The target is the tRNA threonylcarbamoyladenosine biosynthesis protein TsaE from Mucispirillum.

Target sequence: MKSEYILKTEEDTKNMAKEIAFDIKNKIIFLNGEIGAGKTTFTKYLVEAFGLKDEVCSPTFALENRYETENGLIIHFDLYRLKSEEELDMIGFYDTLKENATILIEWADKFNIEKYIKKYNIISFKIEDNNIRAVTIK

Starting nanobody, numbered sequentially along the chain: QVQLVETGGGLVQPGGSLRLSCTASGFTVSSYSMTWYRQAPGKQRELVAVIIIIGDKTNYTDSVRGRFTISRDNTKNMVYLQMNSLKPEDTAVYYCNVMAEDSWGQGTQVTVSS

A model of the two together, with the target as the first chain:
Amino acid sequence: MKSEYILKTEEDTKNMAKEIAFDIKNKIIFLNGEIGAGKTTFTKYLVEAFGLKDEVCSPTFALENRYETENGLIIHFDLYRLKSEEELDMIGFYDTLKENATILIEWADKFNIEKYIKKYNIISFKIEDNNIRAVTIK
Amino acid sequence: QVQLVETGGGLVQPGGSLRLSCTASGFTVSSYSMTWYRQAPGKQRELVAVIIIIGDKTNYTDSVRGRFTISRDNTKNMVYLQMNSLKPEDTAVYYCNVMAEDSWGQGTQVTVSS
């Protein structure tokens, strides 16, 4: 798995998702980047690369979306709308992190969750000049 | 086409019970963490109960713990809130939703009064 990518087109995002899918399987991944930096597009192509089983589009919700795939469960969190750590605890967030799944978390820095997660990777998307996206994986 | 319809509210005396129902369409309630919120007059909407995907585990705010029970019936695509030992401070409009969604149905009024 490379530590850096330069994405000039949506096809580049699709190819990156395919390249790293095996390496991030069953890991906890923090997705960093501003709105429009490519996180949603990356998530779409990652789910496709895992082999999405459902052919009918399910509604997408703000907090938690689950994707059953040929290569396991993907759980996508976006913590933006949660208002407190109490709400985070009430949804069983930390219990969900123990599932055998690939877990993607946006807005992971909203609550100091990293103190309670021993092993995770970070994928950071940055918008560059000419609508190029610079991606770092740590 | 996501739609949530709350029913079962009413006027009840302190100590009484009510069962609220939430009919969901456009999605499967078993696939998401489902919630009940309430909003009392002049107050902000507050989270009351959650039923989460993992093991159908339930969580409650302190003010209702031990008195309220959230559950779901996946065959009917419904969520329930069994409310026992009702108190005047439970008077509110009750709403069901997918956790953290910002689109609300009409809700159902619960009034606890002697």

Every structure and binding outcome here comes from prediction, not measurement.

## Variant 1

What does changing the nanobody's glutamate 101 to glutamine, in CDR3, do?

Prediction: Computed binding stays about level with the starting design, which remains the reference. Gln101 loses the hydrogen bond to the backbone of target Ala62 but still rests on target Phe61, while binder Asp102 gains contact with target Arg81. The charge appears dispensable.

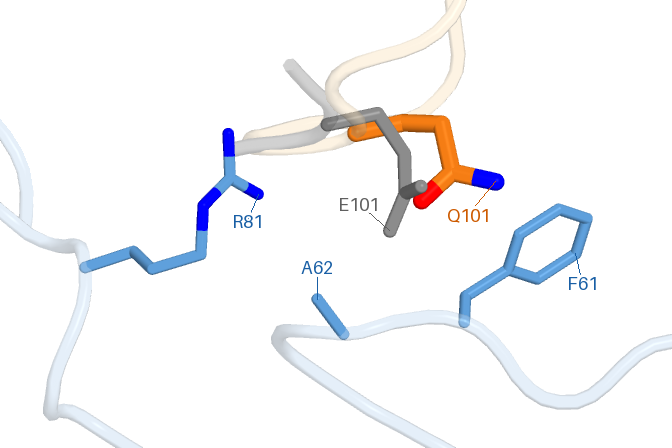
Glutamate 101 (gray) to glutamine (orange), with target Phe61, Ala62 and Arg81 in blue. The close-ups each come from a single predicted structure, whose polar contacts are dashed; the discussion ignores those that don't recur across predictions.

## Variant 2

Does lengthening CDR3 aspartate 102 to glutamate matter?

Prediction: The substitution is predicted to be neutral and is not kept. Glu102 lies against target Arg81, which Asp102 only grazes, but the closer contact brings no evident gain.

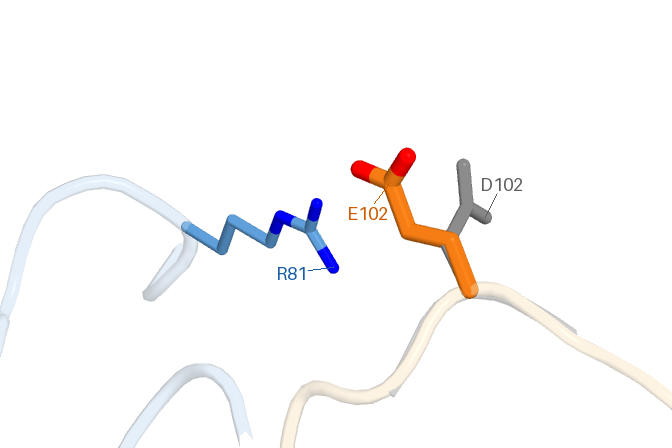
Aspartate 102 to glutamate, beside target Arg81.

## Variant 3

How does the nanobody respond to changing CDR1 tyrosine 32 to phenylalanine?

Prediction: It is predicted to bind more tightly, and this variant becomes the reference. The ring stays against target Phe61, while removing the hydroxyl ends a hydrogen bond to the backbone of target Pro59. The contacts alone do not explain the gain, though this nonpolar patch may prefer a less polar partner.

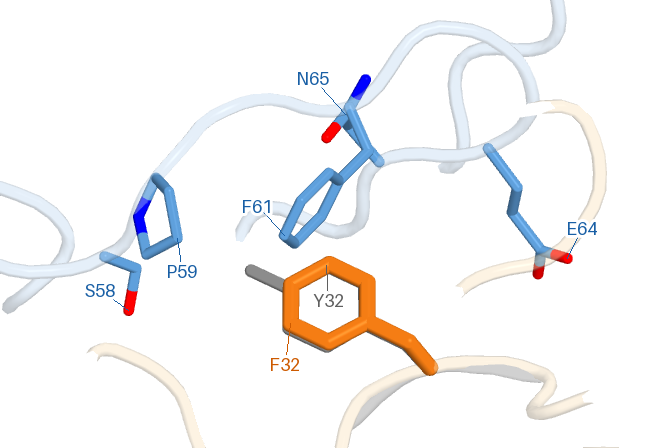
Tyrosine 32 to phenylalanine, near target Pro59 and Phe61.

## Variant 4

What follows from changing CDR1 phenylalanine 27 to leucine and CDR2 valine 50 to alanine?

Prediction: Computed binding goes down, so neither is kept. Leu27 holds target Phe61 but loses Pro59, Ala50 still meets target Met90, and binder Met99 loses target Glu87. Smaller side chains may fill the interface less well, but their separate effects are unknown.

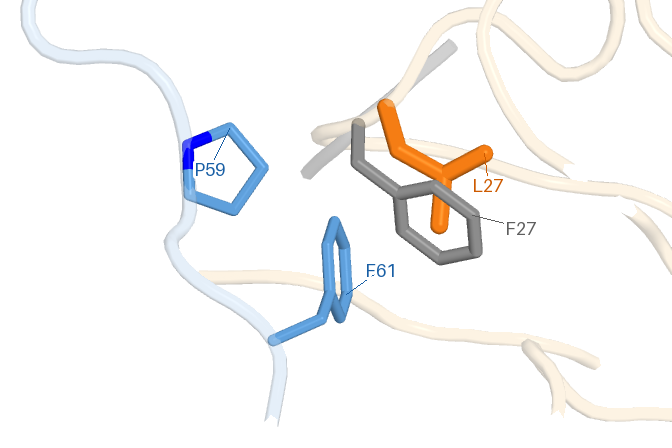
Phenylalanine 27 to leucine, with target Pro59 and Phe61.

## Variant 5

How does CDR1 serine 33 to phenylalanine fare alongside CDR3 alanine 100 to glycine?

Prediction: The pair underperforms in silico and is dropped. Ser33 only brushes target Glu64, whereas Phe33 presses on target Leu63, Glu64 and Ile91; binder position 100 makes little contact either way. The pose shifts, and despite further new contacts, binder Val2 and Phe27 lose target Pro59, with Val2 also losing Phe61. Added contact in one place can come with losses elsewhere.

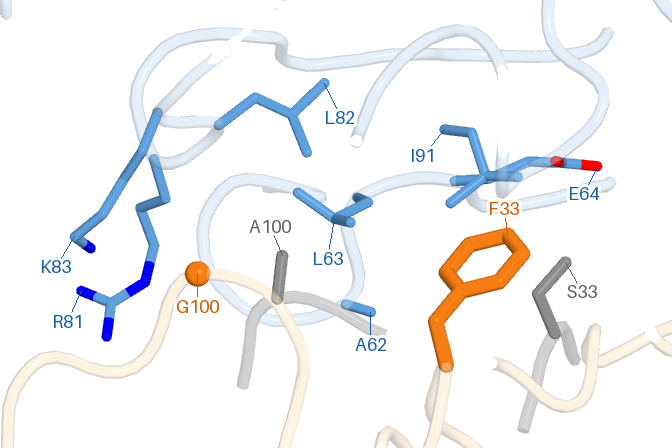
Serine 33 to phenylalanine and alanine 100 to glycine, with target Leu63, Glu64, Arg81 and Ile91.

## Variant 6

What does alanine 100 to glycine do alone?

Prediction: It is predicted to be deleterious, so alanine stays. Both residues only skim the target, but binder Asp102 loses the salt bridge it makes to target Arg81 in the current reference. Glycine's flexibility may loosen CDR3.

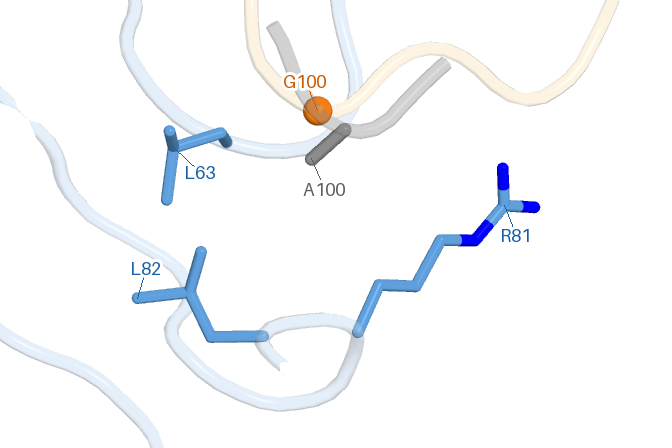
Alanine 100 to glycine, near target Leu63, Arg81 and Leu82.

## Variant 7

What happens on combining CDR1 phenylalanine 32 to isoleucine with CDR3 glutamate 101 to leucine?

Prediction: Computed binding goes down sharply, and the reference stands. Ile32 contacts target Pro59 instead of Phe61. Leu101 gives up both target Phe61 and the hydrogen bond to target Ala62. Farther off, binder Asn59 loses its hydrogen bond to target Met90. This pair alone cannot show which substitution is responsible.

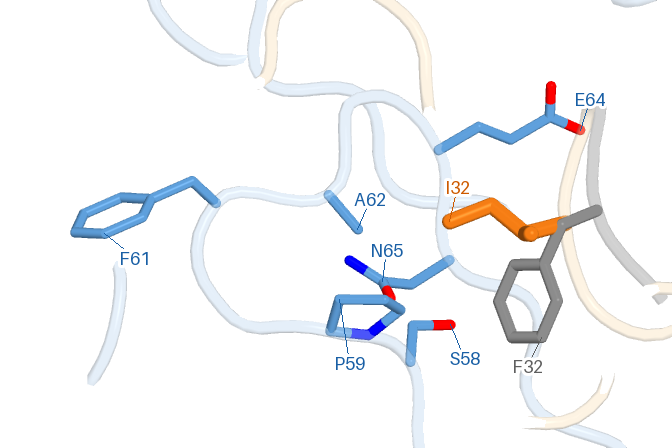
Phenylalanine 32 to isoleucine, with target Pro59, Phe61 and Ala62.

## Variant 8

And if phenylalanine 32 to isoleucine accompanies CDR2 isoleucine 53 to threonine?

Prediction: This variant outperforms the reference in silico and replaces it. Ile32 keeps contact with target Phe61, as Thr53 does with target Arg66. Binder Met99 gains target Leu82 and binder Ala100 gains target Arg81, while framework Val2 and Thr61 lose target Phe61 and Met90, respectively. Polar threonine may suit the charged arginine, but neither substitution can be credited alone.

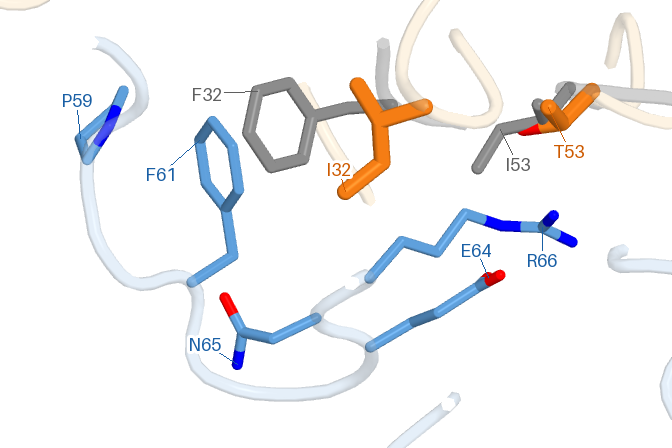
Phenylalanine 32 to isoleucine and isoleucine 53 to threonine, with target Phe61 and Arg66.

## Variant 9

What is the effect of changing CDR2 asparagine 59 to tryptophan?

Prediction: The variant is predicted to bind far more weakly and is discarded. Asn59 nestles against target Met90 and hydrogen-bonds to its backbone. With tryptophan, the nanobody cannot be placed reliably, so crowding by the large ring is only a plausible explanation.

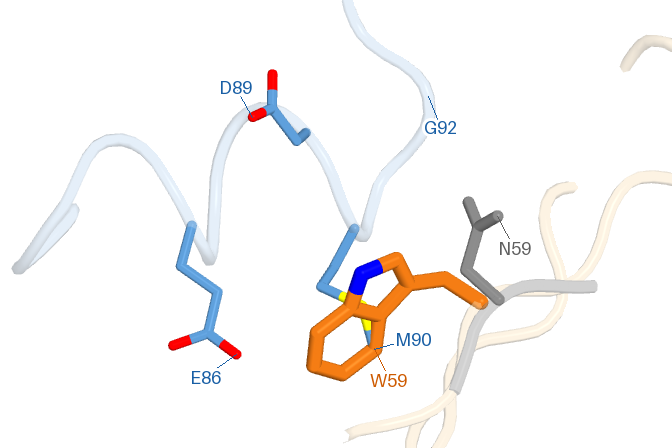
Asparagine 59 to tryptophan, overlaid on the reference pose near target Asp89, Met90 and Gly92.

## Variant 10

How do CDR2 isoleucine 54 to leucine and CDR3 glutamate 101 to lysine fare together?

Prediction: They are predicted to be very harmful, and neither is retained. In the reference, Ile54 contacts target Thr96 and Glu99, and Glu101 engages target Phe61 and Ala62. The variant yields no dependable binding geometry, so contacts cannot show whether altered branching, charge reversal or both are responsible.

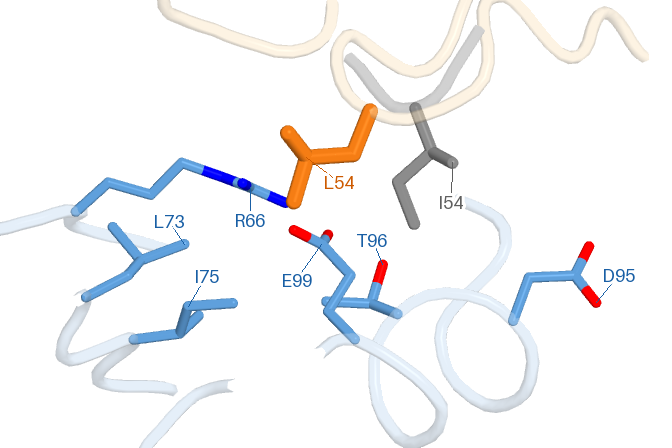
Isoleucine 54 to leucine, overlaid on the reference pose near target Arg66, Thr96 and Glu99.

## Variant 11

Does shortening CDR2 lysine 57 to serine make a difference?

Prediction: Computed binding hardly moves, and lysine stays. Lys57 forms a salt bridge with target Asp95 in the starting design but only grazes it in the reference. Ser57 has no lasting target contact, and there is probably little left to lose.

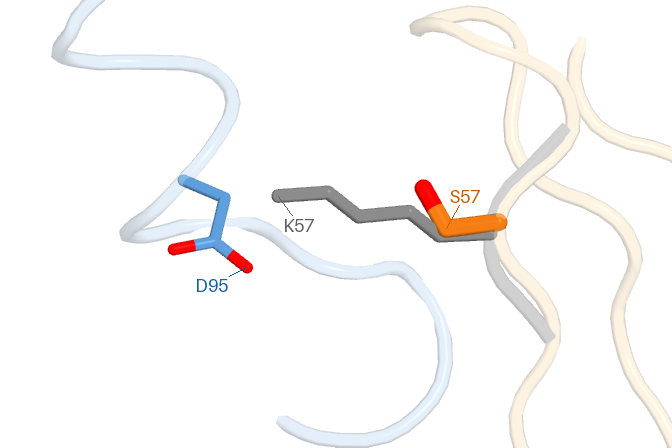
Lysine 57 to serine, beside target Asp95.

## Variant 12

What about CDR2 asparagine 59 to serine?

Prediction: The nanobody is predicted to bind more weakly, so asparagine remains. Ser59 still touches target Met90, now joined by binder Thr61, but the backbone hydrogen bond disappears. Serine is probably too short to make it.

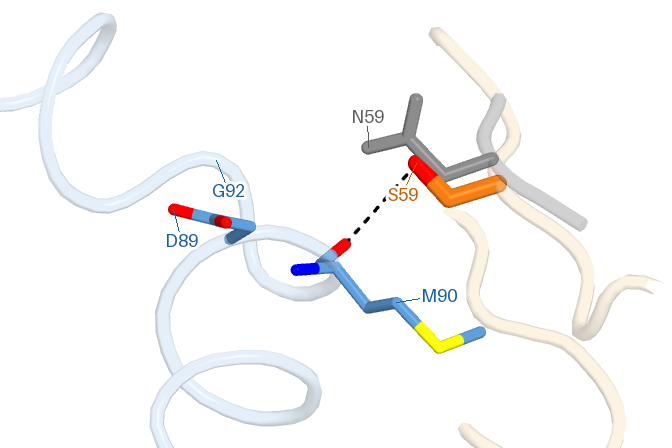
Asparagine 59 to serine, with target Asp89, Met90 and Gly92.

## Variant 13

What does CDR3 glutamate 101 to leucine do by itself?

Prediction: It underperforms severely in silico and is rejected. Leu101 scarcely reaches target Phe61, and its side chain cannot hydrogen-bond to target Ala62. Binder Phe27 also loses Phe61, and binder Asp102 loses its salt bridge to target Arg81. Since glutamine forfeits the same hydrogen bond without penalty, the need may be for a polar side chain shaped to stay against Phe61. This substitution could also account for variant 7.

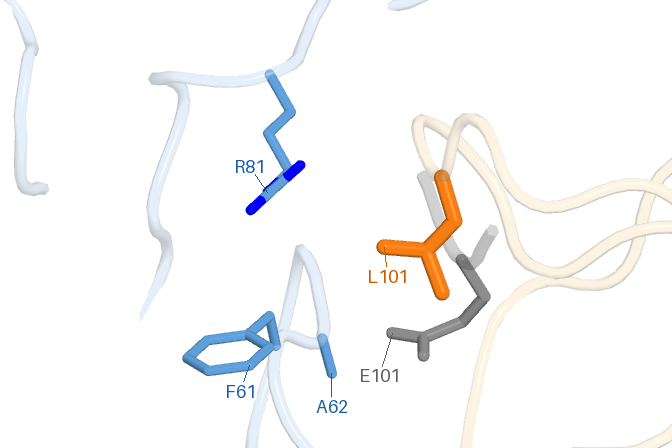
Glutamate 101 to leucine, with target Phe61, Ala62 and Arg81.

## Variant 14

What comes of trimming CDR2 isoleucine 54 to valine?

Prediction: The substitution is predicted to be harmless but no improvement, so the reference is unchanged. Val54 keeps target Glu99 and loses Thr96, while binder Ile32 picks up target Glu64. The contact with Thr96 seems expendable.

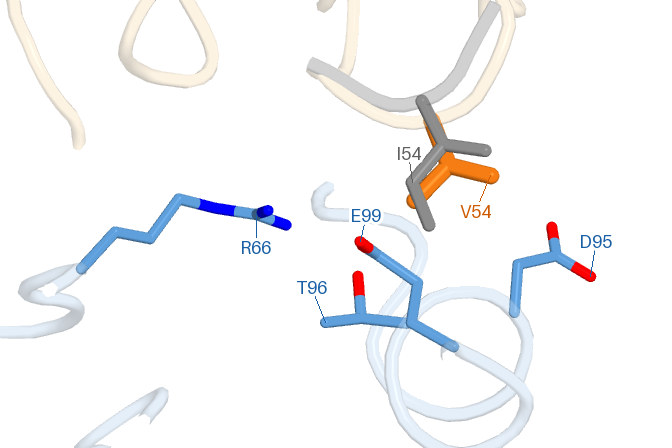
Isoleucine 54 to valine, near target Thr96 and Glu99.

## Variant 15

Does changing CDR1 glycine 26 to asparagine have an effect?

Prediction: The variant performs about like the reference in silico and is not adopted. Asn26 settles against target Pro59, which glycine hardly reaches, while binder Val2 trades Pro59 for target Phe61. Contact appears to be redistributed more than improved.

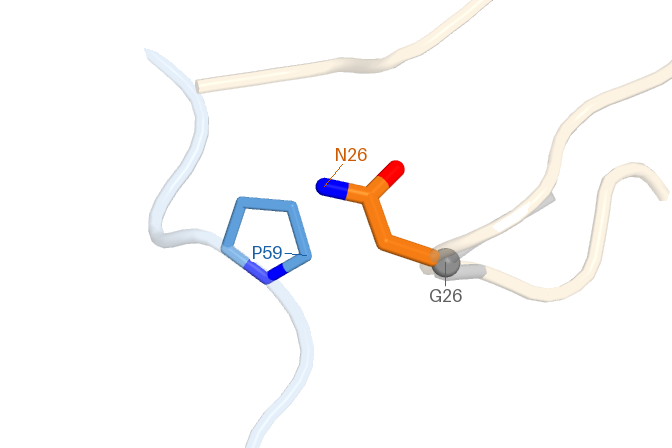
Glycine 26 to asparagine, beside target Pro59.

## Variant 16

What results from changing CDR3 alanine 100 to glutamine?

Prediction: Computed binding goes down, and alanine is retained. Gln100 keeps the hydrogen bond from its backbone to target Arg81, adds contact with target Leu63 and Leu82, and hydrogen-bonds to target Glu87. However, binder Met99 loses both Leu82 and Glu87, suggesting that glutamine competes with its neighbor for the same surface.

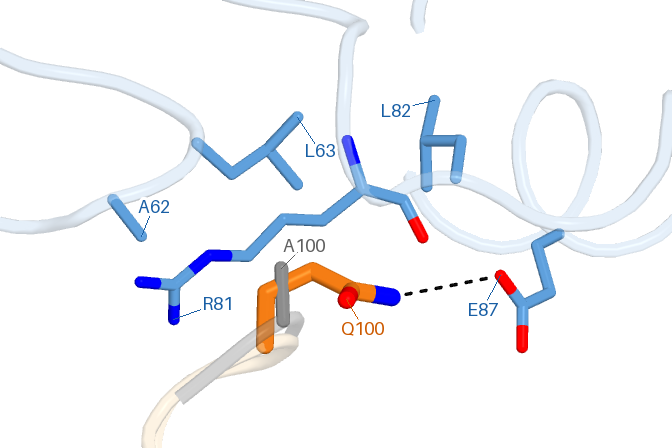
Alanine 100 to glutamine, with target Leu63, Arg81, Leu82 and Glu87.

## What the predictions favor

The best design is variant 8, predicted to bind far more tightly than the start. It carries tyrosine 32 to isoleucine, reached through phenylalanine, and isoleucine 53 to threonine.

Final sequence: QVQLVETGGGLVQPGGSLRLSCTASGFTVSSISMTWYRQAPGKQRELVAVIITIGDKTNYTDSVRGRFTISRDNTKNMVYLQMNSLKPEDTAVYYCNVMAEDSWGQGTQVTVSS

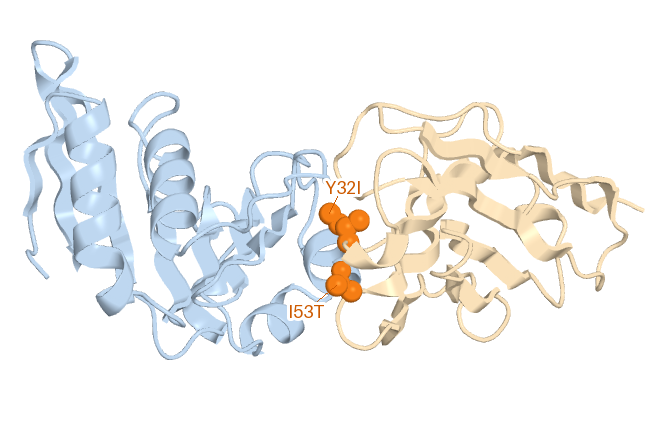
The final complex, with the target pale blue, the binder pale orange and side chains that differ from the start as orange spheres.

The predictions favor nonpolar cover for two target patches. Binder Val2, Phe27, Ile32 and Val98 gather around target Pro59 and Phe61, while binder Leu47, Val50, Ile52 and Met99 cover the helical region around target Met90 and Ile91. Binder position 32 does better with phenylalanine than tyrosine, and better again with isoleucine when threonine occupies position 53, against target Arg66.

They also favor particular polar side chains on the binder: asparagine at 59 to reach the backbone of target Met90, and glutamate or glutamine at 101 against target Phe61. Either acidic residue serves at 102, facing target Arg81. Alanine suits position 100, perhaps by steadying the loop without displacing Met99. Binder positions 26, 54 and 57 tolerate asparagine, valine and serine, respectively.

The substitutions to avoid, by these predictions, are above all leucine at 101 and tryptophan at 59, then serine at 59 and glycine or glutamine at 100. Pairing Leu54 with Lys101 is strongly disfavored, and shrinking positions 27 and 50 together also costs computed binding. New contacts are no sure gain when they displace existing ones.